# Designing a nanobody against a PTS sugar transporter subunit IIB

The starting design is a 126-residue nanobody that sits against PTS sugar transporter subunit IIB from Erysipelothrix sp., mainly through its CDR2 and CDR3 loops. All structures and binding changes described here are computational predictions, not experimental observations.

Target sequence: MIKILCACASGAGSSLLMEMATKKALKSLGVSDSDMKVDHCPLGEAKGQYKQYDALLVGKNFADGSDFVKIAESGFPVLGIRNMMSKDEIAAAIDASGILK

Starting nanobody: QVQLVESGGGLVQPGGSLRLSCAASGSIANINYMGWYRQAPGKQRELVAHIGRRGYAYYADSVKGRFTISRDNAKNTVYLQMNSLKPEDTAVYYCNEGKPKGIVYPPELPSGYGSWGQGTQVTVSS

Folding the sequences together gives this model.
Amino acid sequence: MIKILCACASGAGSSLLMEMATKKALKSLGVSDSDMKVDHCPLGEAKGQYKQYDALLVGKNFADGSDFVKIAESGFPVLGIRNMMSKDEIAAAIDASGILK
Amino acid sequence: QVQLVESGGGLVQPGGSLRLSCAASGSIANINYMGWYRQAPGKQRELVAHIGRRGYAYYADSVKGRFTISRDNAKNTVYLQMNSLKPEDTAVYYCNEGKPKGIVYPPELPSGYGSWGQGTQVTVSS
């Protein structure tokens, strides 16, 4: 089970699109629908939830915020994405992160 | 320890092509991604492209459509095919391998982590 948390600043519509793009990225990397869990939360809530997941996905403009820097410094994978609607960018980040075997 | 050996740099005219190669050796089992960075005089080193173990590539916007990164896992070698070269592509090109630490972020990994090659000069001039 690969579990990804999307930390979002935007409203519910944008959050759903980020989850959909992330699910498509995982499928293109060979992860089946039954082996993935993709959720979202507000940016400020990520620090209380991220340990339940394998990676935290966040927009590039927010990735250098203190919460995300501290999470990353602990060794937890934080994926900063410029275009959160881009399946290809998200897939490349997941592939580069090494969370998939 | 990973050793990286780069080749393929040189002088070309605008519109020309070059193909860079980077062969990895040593402790290669833990390599997650390989990539190309470049640094022009007076500028910060920037990511050009990277490619993960599963073959997913990322490109900087300035090279998208002109450059192609590819990876031969059997040879532990990464290539950068550079077409339609422009004077602004003039830089020292560095090969990098690594396991991302902290934020994994294609535009935010200008210096990368892990091992680096020595760099190869690419000059695009008429």

Residues are numbered sequentially along each chain, without an antibody numbering scheme.

In CDR2, the backbone from Arg53 to Tyr56 hydrogen-bonds to target Asp95, while Arg54 and Tyr56 lean on target Leu29. In CDR3, Val104 pairs backbone to backbone with target strand residues Val78 and Gly80, flanked by Ile103 and Tyr105. Asn32 of CDR1 rests on target Gly98, and framework Asp61 forms a salt bridge with target Arg82.

Each mutant is built on, and compared with, the parent sequence, meaning the best design so far. Swaps are always in the nanobody.

## 1. Positions 104 and 110

With isoleucine in place of Val104 and valine in place of Pro110, the mutant ranks level with the parent sequence, which is kept. Isoleucine preserves the strand pairing and lies against target Leu79 and Ser97 as valine does. Position 110 has no lasting contact either way.

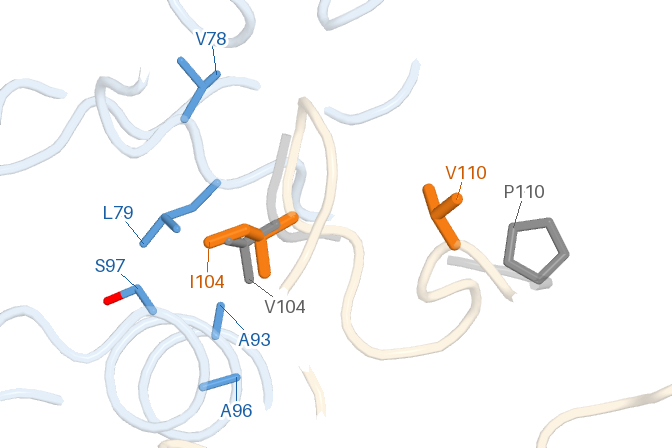
Ile104 and Val110 are shown with target Val78, Leu79 and Ser97, with old side chains in gray, new ones in orange and target residues in blue. These views use one predicted model apiece and draw its polar contacts as dashes; some don't hold up in repeat predictions, and the text doesn't count them.

## 2. Positions 55, 104 and 108

Valine in place of Gly55, isoleucine in place of Val104 and glycine in place of Glu108 give a predicted loss. The mutant cannot be placed reliably on the target. Since Ile104 appears tolerated in mutant 1, suspicion falls on the other swaps. A branched valine could strain the backbone that bonds to target Asp95.

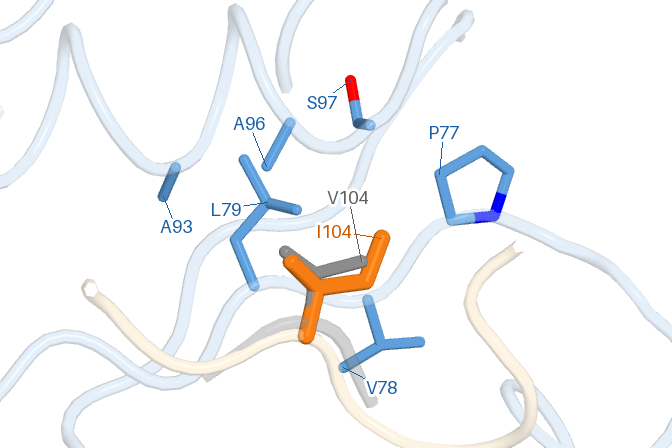
Isoleucine replaces Val104 near target Val78, Leu79 and Ser97.

## 3. Positions 33 and 58

A mutant with threonine in place of Tyr33 and arginine in place of Tyr58 ranks lower. Originally, Tyr33 grazes target Ala96 and Tyr58 lies against target Glu89. Arginine might suit that acid, but target Arg82 is also nearby, and the binding geometry is too uncertain to identify a cause.

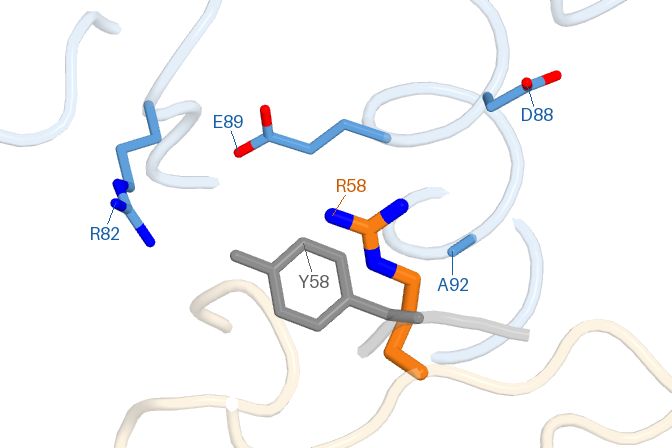
Arginine replaces Tyr58 near target Arg82, Asp88 and Glu89.

## 4. Positions 32 and 53

Methionine in place of Asn32 and glutamate in place of Arg53 leave predicted binding essentially unchanged, so neither is adopted. Methionine keeps the contact with target Gly98 and reaches target Lys101. Glutamate forms a salt bridge with that lysine and retains the backbone bond to target Asp95. The added contacts bring no net benefit, perhaps because a chain-end lysine is mobile and well solvated.

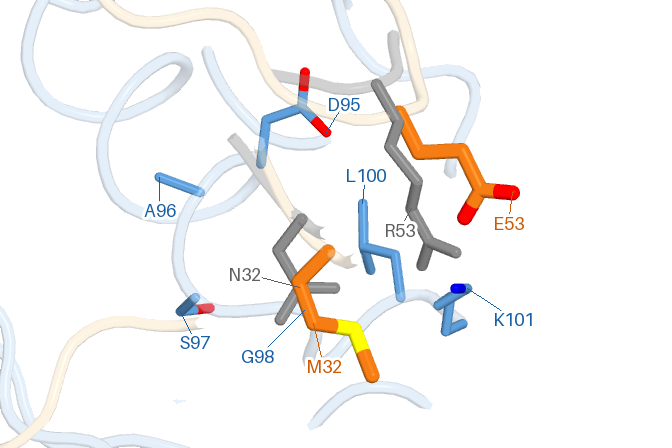
Met32 and Glu53 are shown with target Asp95, Gly98 and Lys101.

## 5. Positions 50 and 52

Phenylalanine in place of His50, together with asparagine in place of Gly52, brings a large predicted loss. No dependable complex emerges. In the parent sequence, His50 just brushes target Ala92 and Ala96, and Gly52 skims target Asp95. Larger residues may crowd this helix.

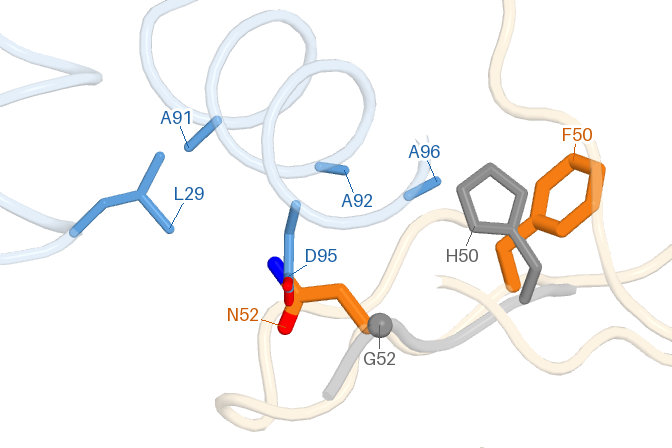
Phe50 and Asn52, laid onto the earlier pose, appear with target Ala92, Asp95 and Ala96.

## 6. Positions 52 and 53

With glutamine in place of Gly52 and lysine in place of Arg53, the nanobody is expected to be a much weaker binder. Its placement is unresolved. Position 53 bonds to target Asp95 through its backbone and accepts even glutamate in mutant 4, making the loss of glycine the likelier problem.

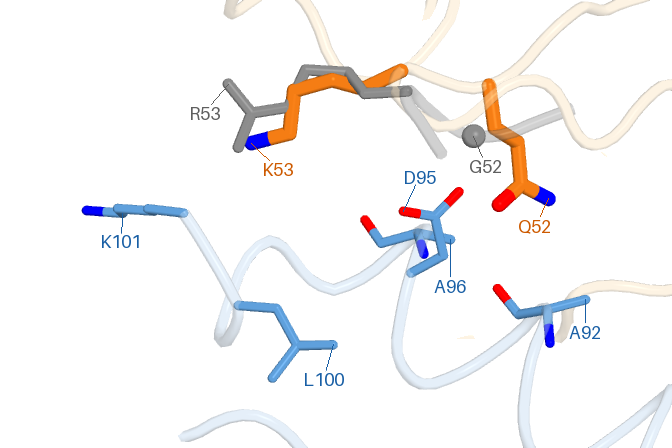
Gln52 and Lys53 are shown near target Asp95, Ala96 and Lys101.

## 7. Positions 33, 102 and 108

This mutant has aspartate in place of Tyr33, serine in place of Gly102 and tyrosine in place of Glu108, and it ranks lower. It has no trustworthy docked structure. Of the original residues, Tyr33 and Gly102 touch the target only lightly and Glu108 makes no steady contact, so the contacts do not explain the result.

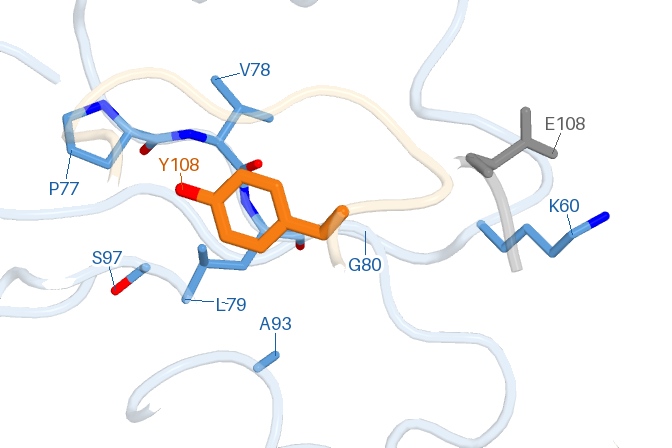
Tyr108, overlaid on the earlier pose, appears with target Lys60, Leu79 and Gly80.

## 8. Positions 52 and 103

Arginine in place of Gly52 and glutamate in place of Ile103 rank far below the parent sequence. The mutant finds no settled position. Ile103 normally covers target Ala63 and Val78, a nonpolar patch where burying a charge would be costly. Arginine may also crowd CDR2, so either swap could be responsible.

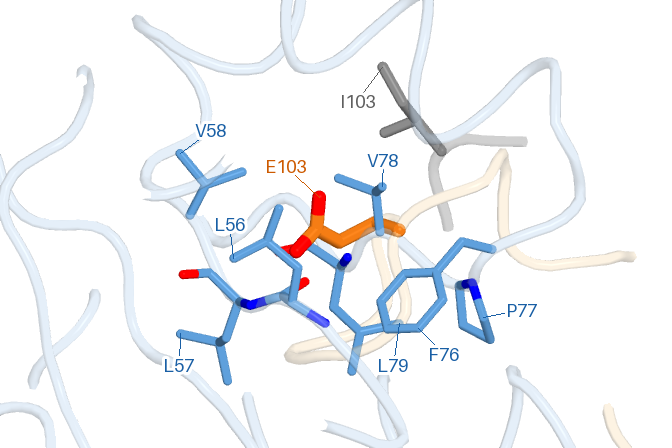
Glu103, laid onto the earlier pose, is shown with target Phe76, Val78 and Leu79.

## 9. Positions 52 and 108

A large predicted loss follows serine in place of Gly52 and lysine in place of Glu108. The arrangement of the complex is again uncertain. Glu108 has no steady partner to lose, which suggests that even serine is too much at position 52, although the charge reversal could contribute.

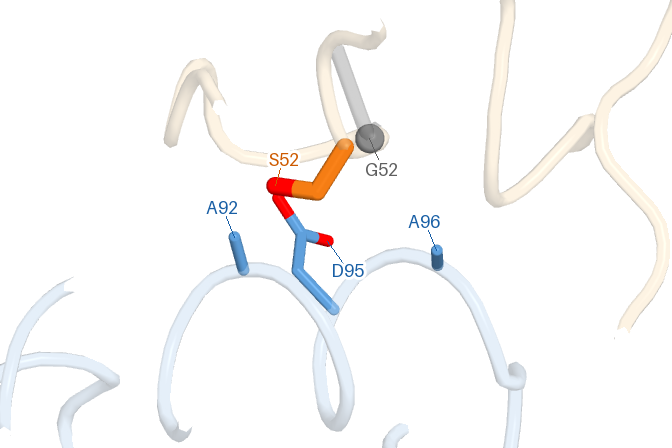
Ser52, superimposed on the earlier pose, appears with target Ala92, Asp95 and Ala96.

## 10. Positions 52, 53 and 56

With asparagine in place of Gly52, proline in place of Arg53 and phenylalanine in place of Tyr56, the mutant ranks far lower. It cannot be docked with confidence. Besides the glycine, it gives up the backbone NH at position 53, a likely donor to target Asp95, and the tyrosine hydroxyl that bonds to the backbone of target Ser28.

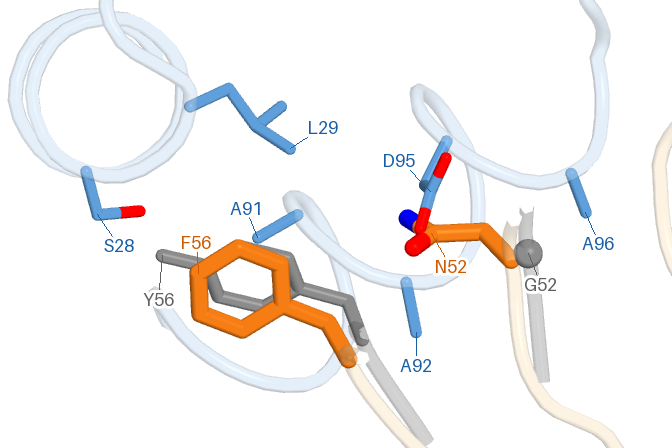
Phe56 and Asn52, laid onto the earlier pose, are shown with target Ser28, Leu29 and Asp95.

## 11. Positions 56 and 57

Arginine in place of Tyr56 and valine in place of Ala57 make for a much weaker predicted binder. Tyr56 spreads over target Leu29, Ala91, Ala92 and Asp95, while Ala57 only grazes target Ala92. Valine may fit poorly beside the helix, but without a reliable structure the two effects cannot be separated.

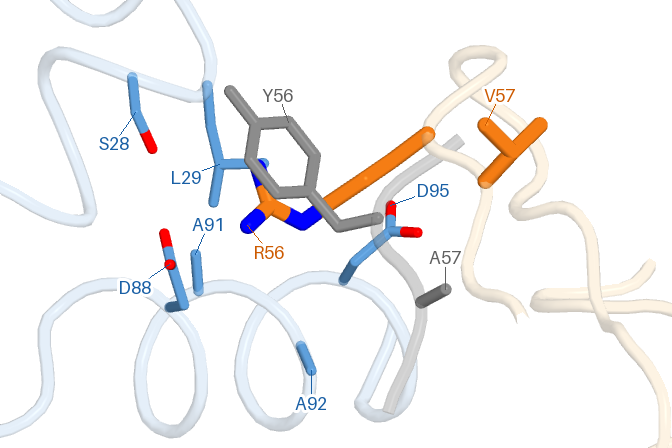
Arg56 and Val57 are shown near target Leu29, Ala91, Ala92 and Asp95.

## 12. Positions 33, 103 and 105

Glutamate in place of Tyr33, phenylalanine in place of Ile103 and leucine in place of Tyr105 produce a predicted loss. How the mutant sits is unclear. Tyr105 originally lies across target Lys60, Gly80 and Ile81, and reshaping both neighbors of the strand-pairing Val104 may spoil the fit of CDR3.

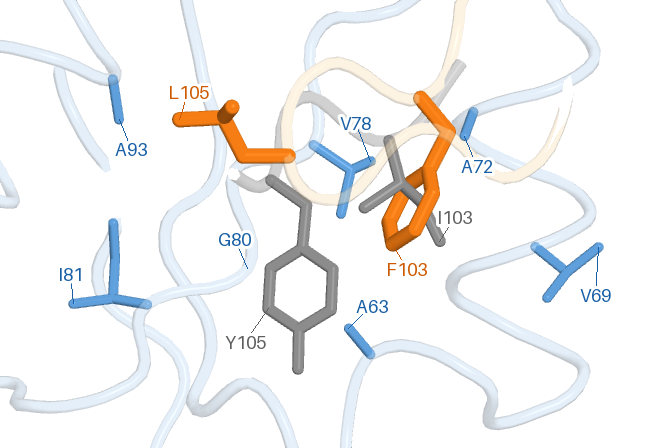
Phe103 and Leu105 appear with target Ala63, Val78, Gly80 and Ile81.

## 13. Positions 55 and 102

With lysine in place of Gly55 and arginine in place of Gly102, the mutant ranks far higher and becomes the parent sequence. Lys55 keeps the backbone bond to target Asp95. Where Gly102 hardly reaches the surface, arginine forms a salt bridge with target Asp64, hydrogen-bonds to the backbone of target Ala63 and rests against target Ala72.

CDR3 also shifts along the target strand. Nanobody Lys101 now pairs with target Val78 and touches target Gly75. Ile103 takes over Val104's pairing with target Val78 and Gly80, and its side chain settles against target Leu79. The new contacts point to Arg102 as the main contributor, though neither swap is tested alone.

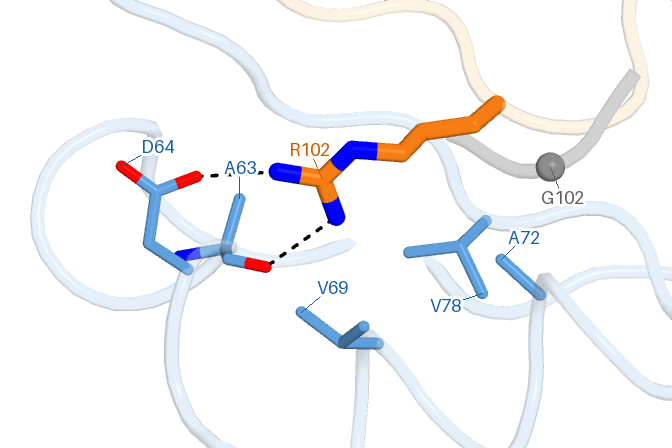
Arginine replaces Gly102 beside target Ala63, Asp64 and Ala72.

## 14. Positions 103, 104 and 105

Leucine in place of Ile103, alanine in place of Val104 and valine in place of Tyr105 bring a large predicted loss. Leu103 still pairs with target Gly80 but no longer with Val78, and Ala104 loses contact with target Lys60. Val105 gives up the tyrosine's backbone bond to target Gly80 and its contacts with target Glu89 and Ala93. Nanobody Lys101 also loses its strand pairing, suggesting that these side chains together hold the loop in position.

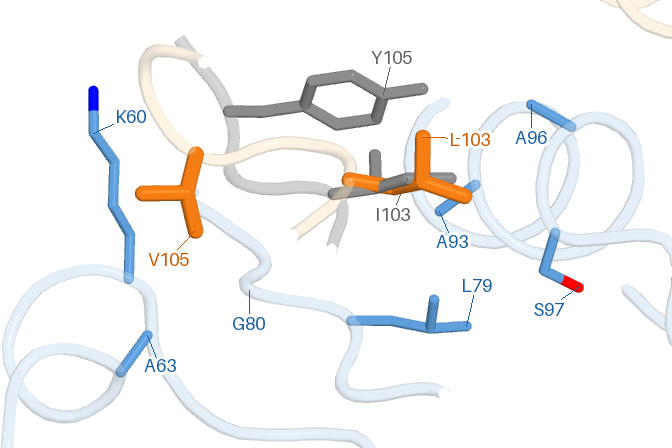
Leu103 and Val105 are shown with target Lys60, Leu79, Gly80 and Ala93.

## 15. Positions 33 and 101

A mutant with valine in place of Tyr33 and valine in place of Lys101 is expected to be a much weaker binder. Val33 still meets target Ala96. Val101, however, loses the pairing with target Val78 and only skims target Gly75, while Arg102 loses its bonds to target Ala63 and Asp64. Position 101 therefore seems the likelier cause.

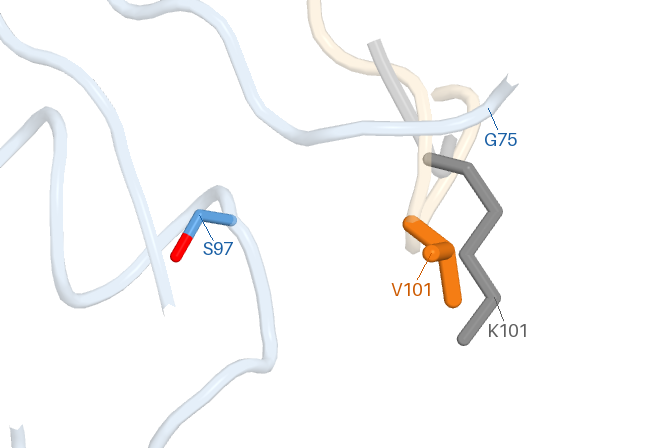
Valine replaces nanobody Lys101 near target Gly75 and Ser97, with the old binder laid onto the new pose.

## 16. Positions 33, 53 and 103

Serine in place of Tyr33, lysine in place of Arg53 and tyrosine in place of Ile103 rank below the parent sequence. Ser33 and Lys53 keep their predecessors' contacts. Tyr103 reaches target Pro77 but leaves target Ala93 and Ala96, and both it and nanobody Lys101 lose their strand pairing. The ring is probably too bulky for the space between strand and helix.

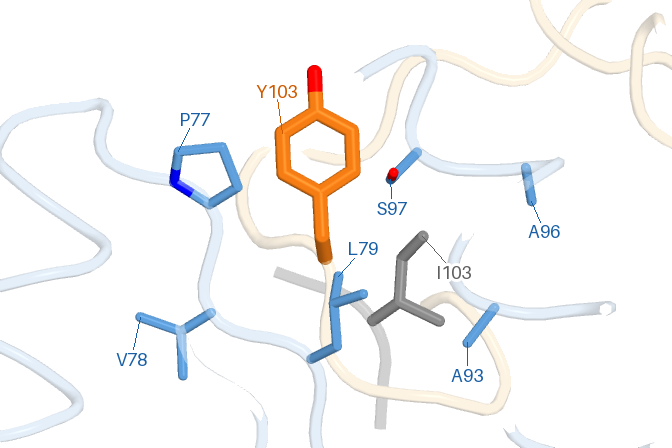
Tyrosine replaces Ile103 among target Pro77, Leu79, Ala93 and Ser97.

## 17. Positions 52 and 54

With methionine in place of Gly52 and proline in place of Arg54, the predicted loss is large. No convincing complex forms. Arg54 ordinarily touches target Leu29 and Leu100 and hydrogen-bonds to target Leu29 and Asp95. Proline has neither its reach nor its backbone NH, and methionine may add crowding.

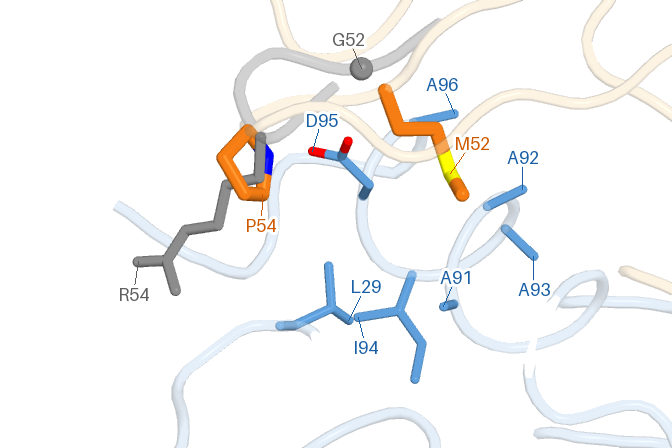
Pro54 and Met52, overlaid on the earlier pose, appear with target Leu29, Asp95 and Ala96.

## 18. Positions 32, 33 and 56

Threonine in place of Asn32, valine in place of Tyr33 and arginine in place of Tyr56 give a predicted gain, and this mutant becomes the parent sequence. Thr32 stays against target Gly98 and adds a hydrogen bond to the backbone of target Ala96, which Val33 also touches. Arg56 loses the bond to target Ser28 but lies along target Leu29, Ala91, Ala92 and Asp95.

Thr32's new bond may help, but no swap is isolated. Val33 and Arg56 also occur in the lower-ranking mutants 15 and 11, respectively, so those losses probably reflect the accompanying swaps or a different parent sequence.

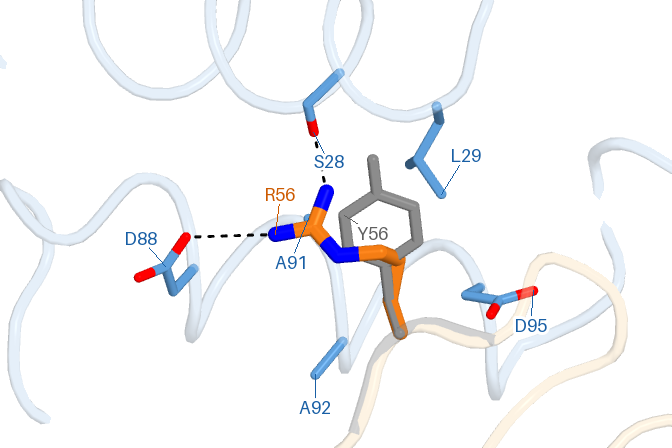
Arginine replaces Tyr56 beside target Leu29, Ala91, Ala92 and Asp95.

## 19. Positions 50, 54 and 102

Arginine in place of His50, proline in place of Arg54 and tryptophan in place of Arg102 rank far lower. The mutant has no well-defined position on the target. Tryptophan cannot form the salt bridge with target Asp64, proline again removes Arg54's hydrogen-bond donors, and arginine adds bulk near target Ala96. Any of these could contribute.

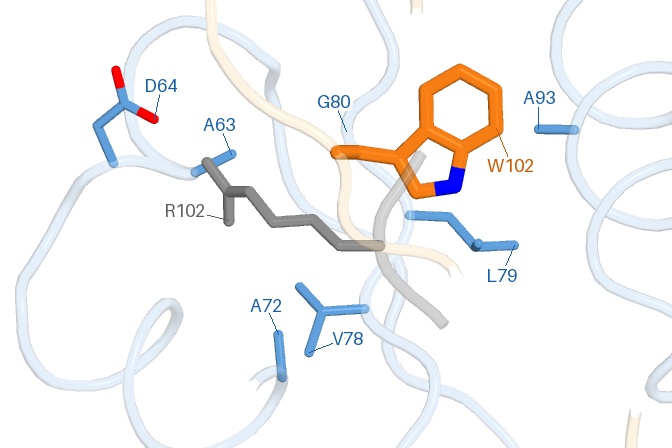
Trp102 is shown with target Ala63, Asp64 and Ala72.

## The best design

Mutant 18 is the best overall, carrying Thr32, Val33, Lys55, Arg56 and Arg102. It ranks far higher than the starting design, and its interface is predicted with confidence.

Final nanobody: QVQLVESGGGLVQPGGSLRLSCAASGSIANITVMGWYRQAPGKQRELVAHIGRRKRAYYADSVKGRFTISRDNAKNTVYLQMNSLKPEDTAVYYCNEGKPKRIVYPPELPSGYGSWGQGTQVTVSS

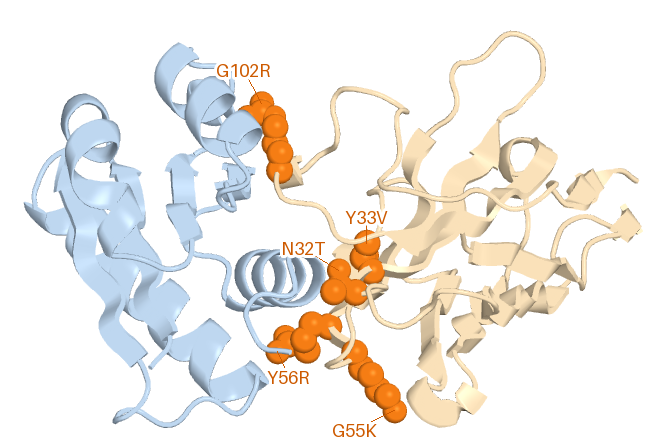
The whole final complex shows the target in pale blue, the nanobody in pale orange and side chains that differ from the start as orange spheres.

## What this target wants from a binder

The predictions favor a CDR3 that pairs with the target backbone at Val78, Gly80 and Arg82, through nanobody Lys101, Ile103 and Tyr105. Position 102 suits a long, positive side chain that reaches target Asp64. Position 103 suits isoleucine against target Leu79, with Val104 against target Lys60 and Tyr105 over the helix at target Glu89, Ala92 and Ala93. Mutants that shrink or reshape this segment mostly rank lower.

They also favor a CDR2 whose backbone from 53 to 56 surrounds target Asp95, with Arg54 and a large residue at 56 covering target Leu29. In CDR1, threonine at 32 can bond to the backbone of target Ala96. Nanobody Asp61 and Glu108 add salt bridges to target Arg82 and Lys60, although Glu108 also sits near the like charge of target Asp64.

The clearest swap to avoid is any replacement of Gly52, since every mutant with one shows a large predicted loss. Proline at 53 or 54, bulkier residues at 50 and charged or aromatic residues at 103 also look unfavorable. All of these preferences are inferred from swaps made in combination.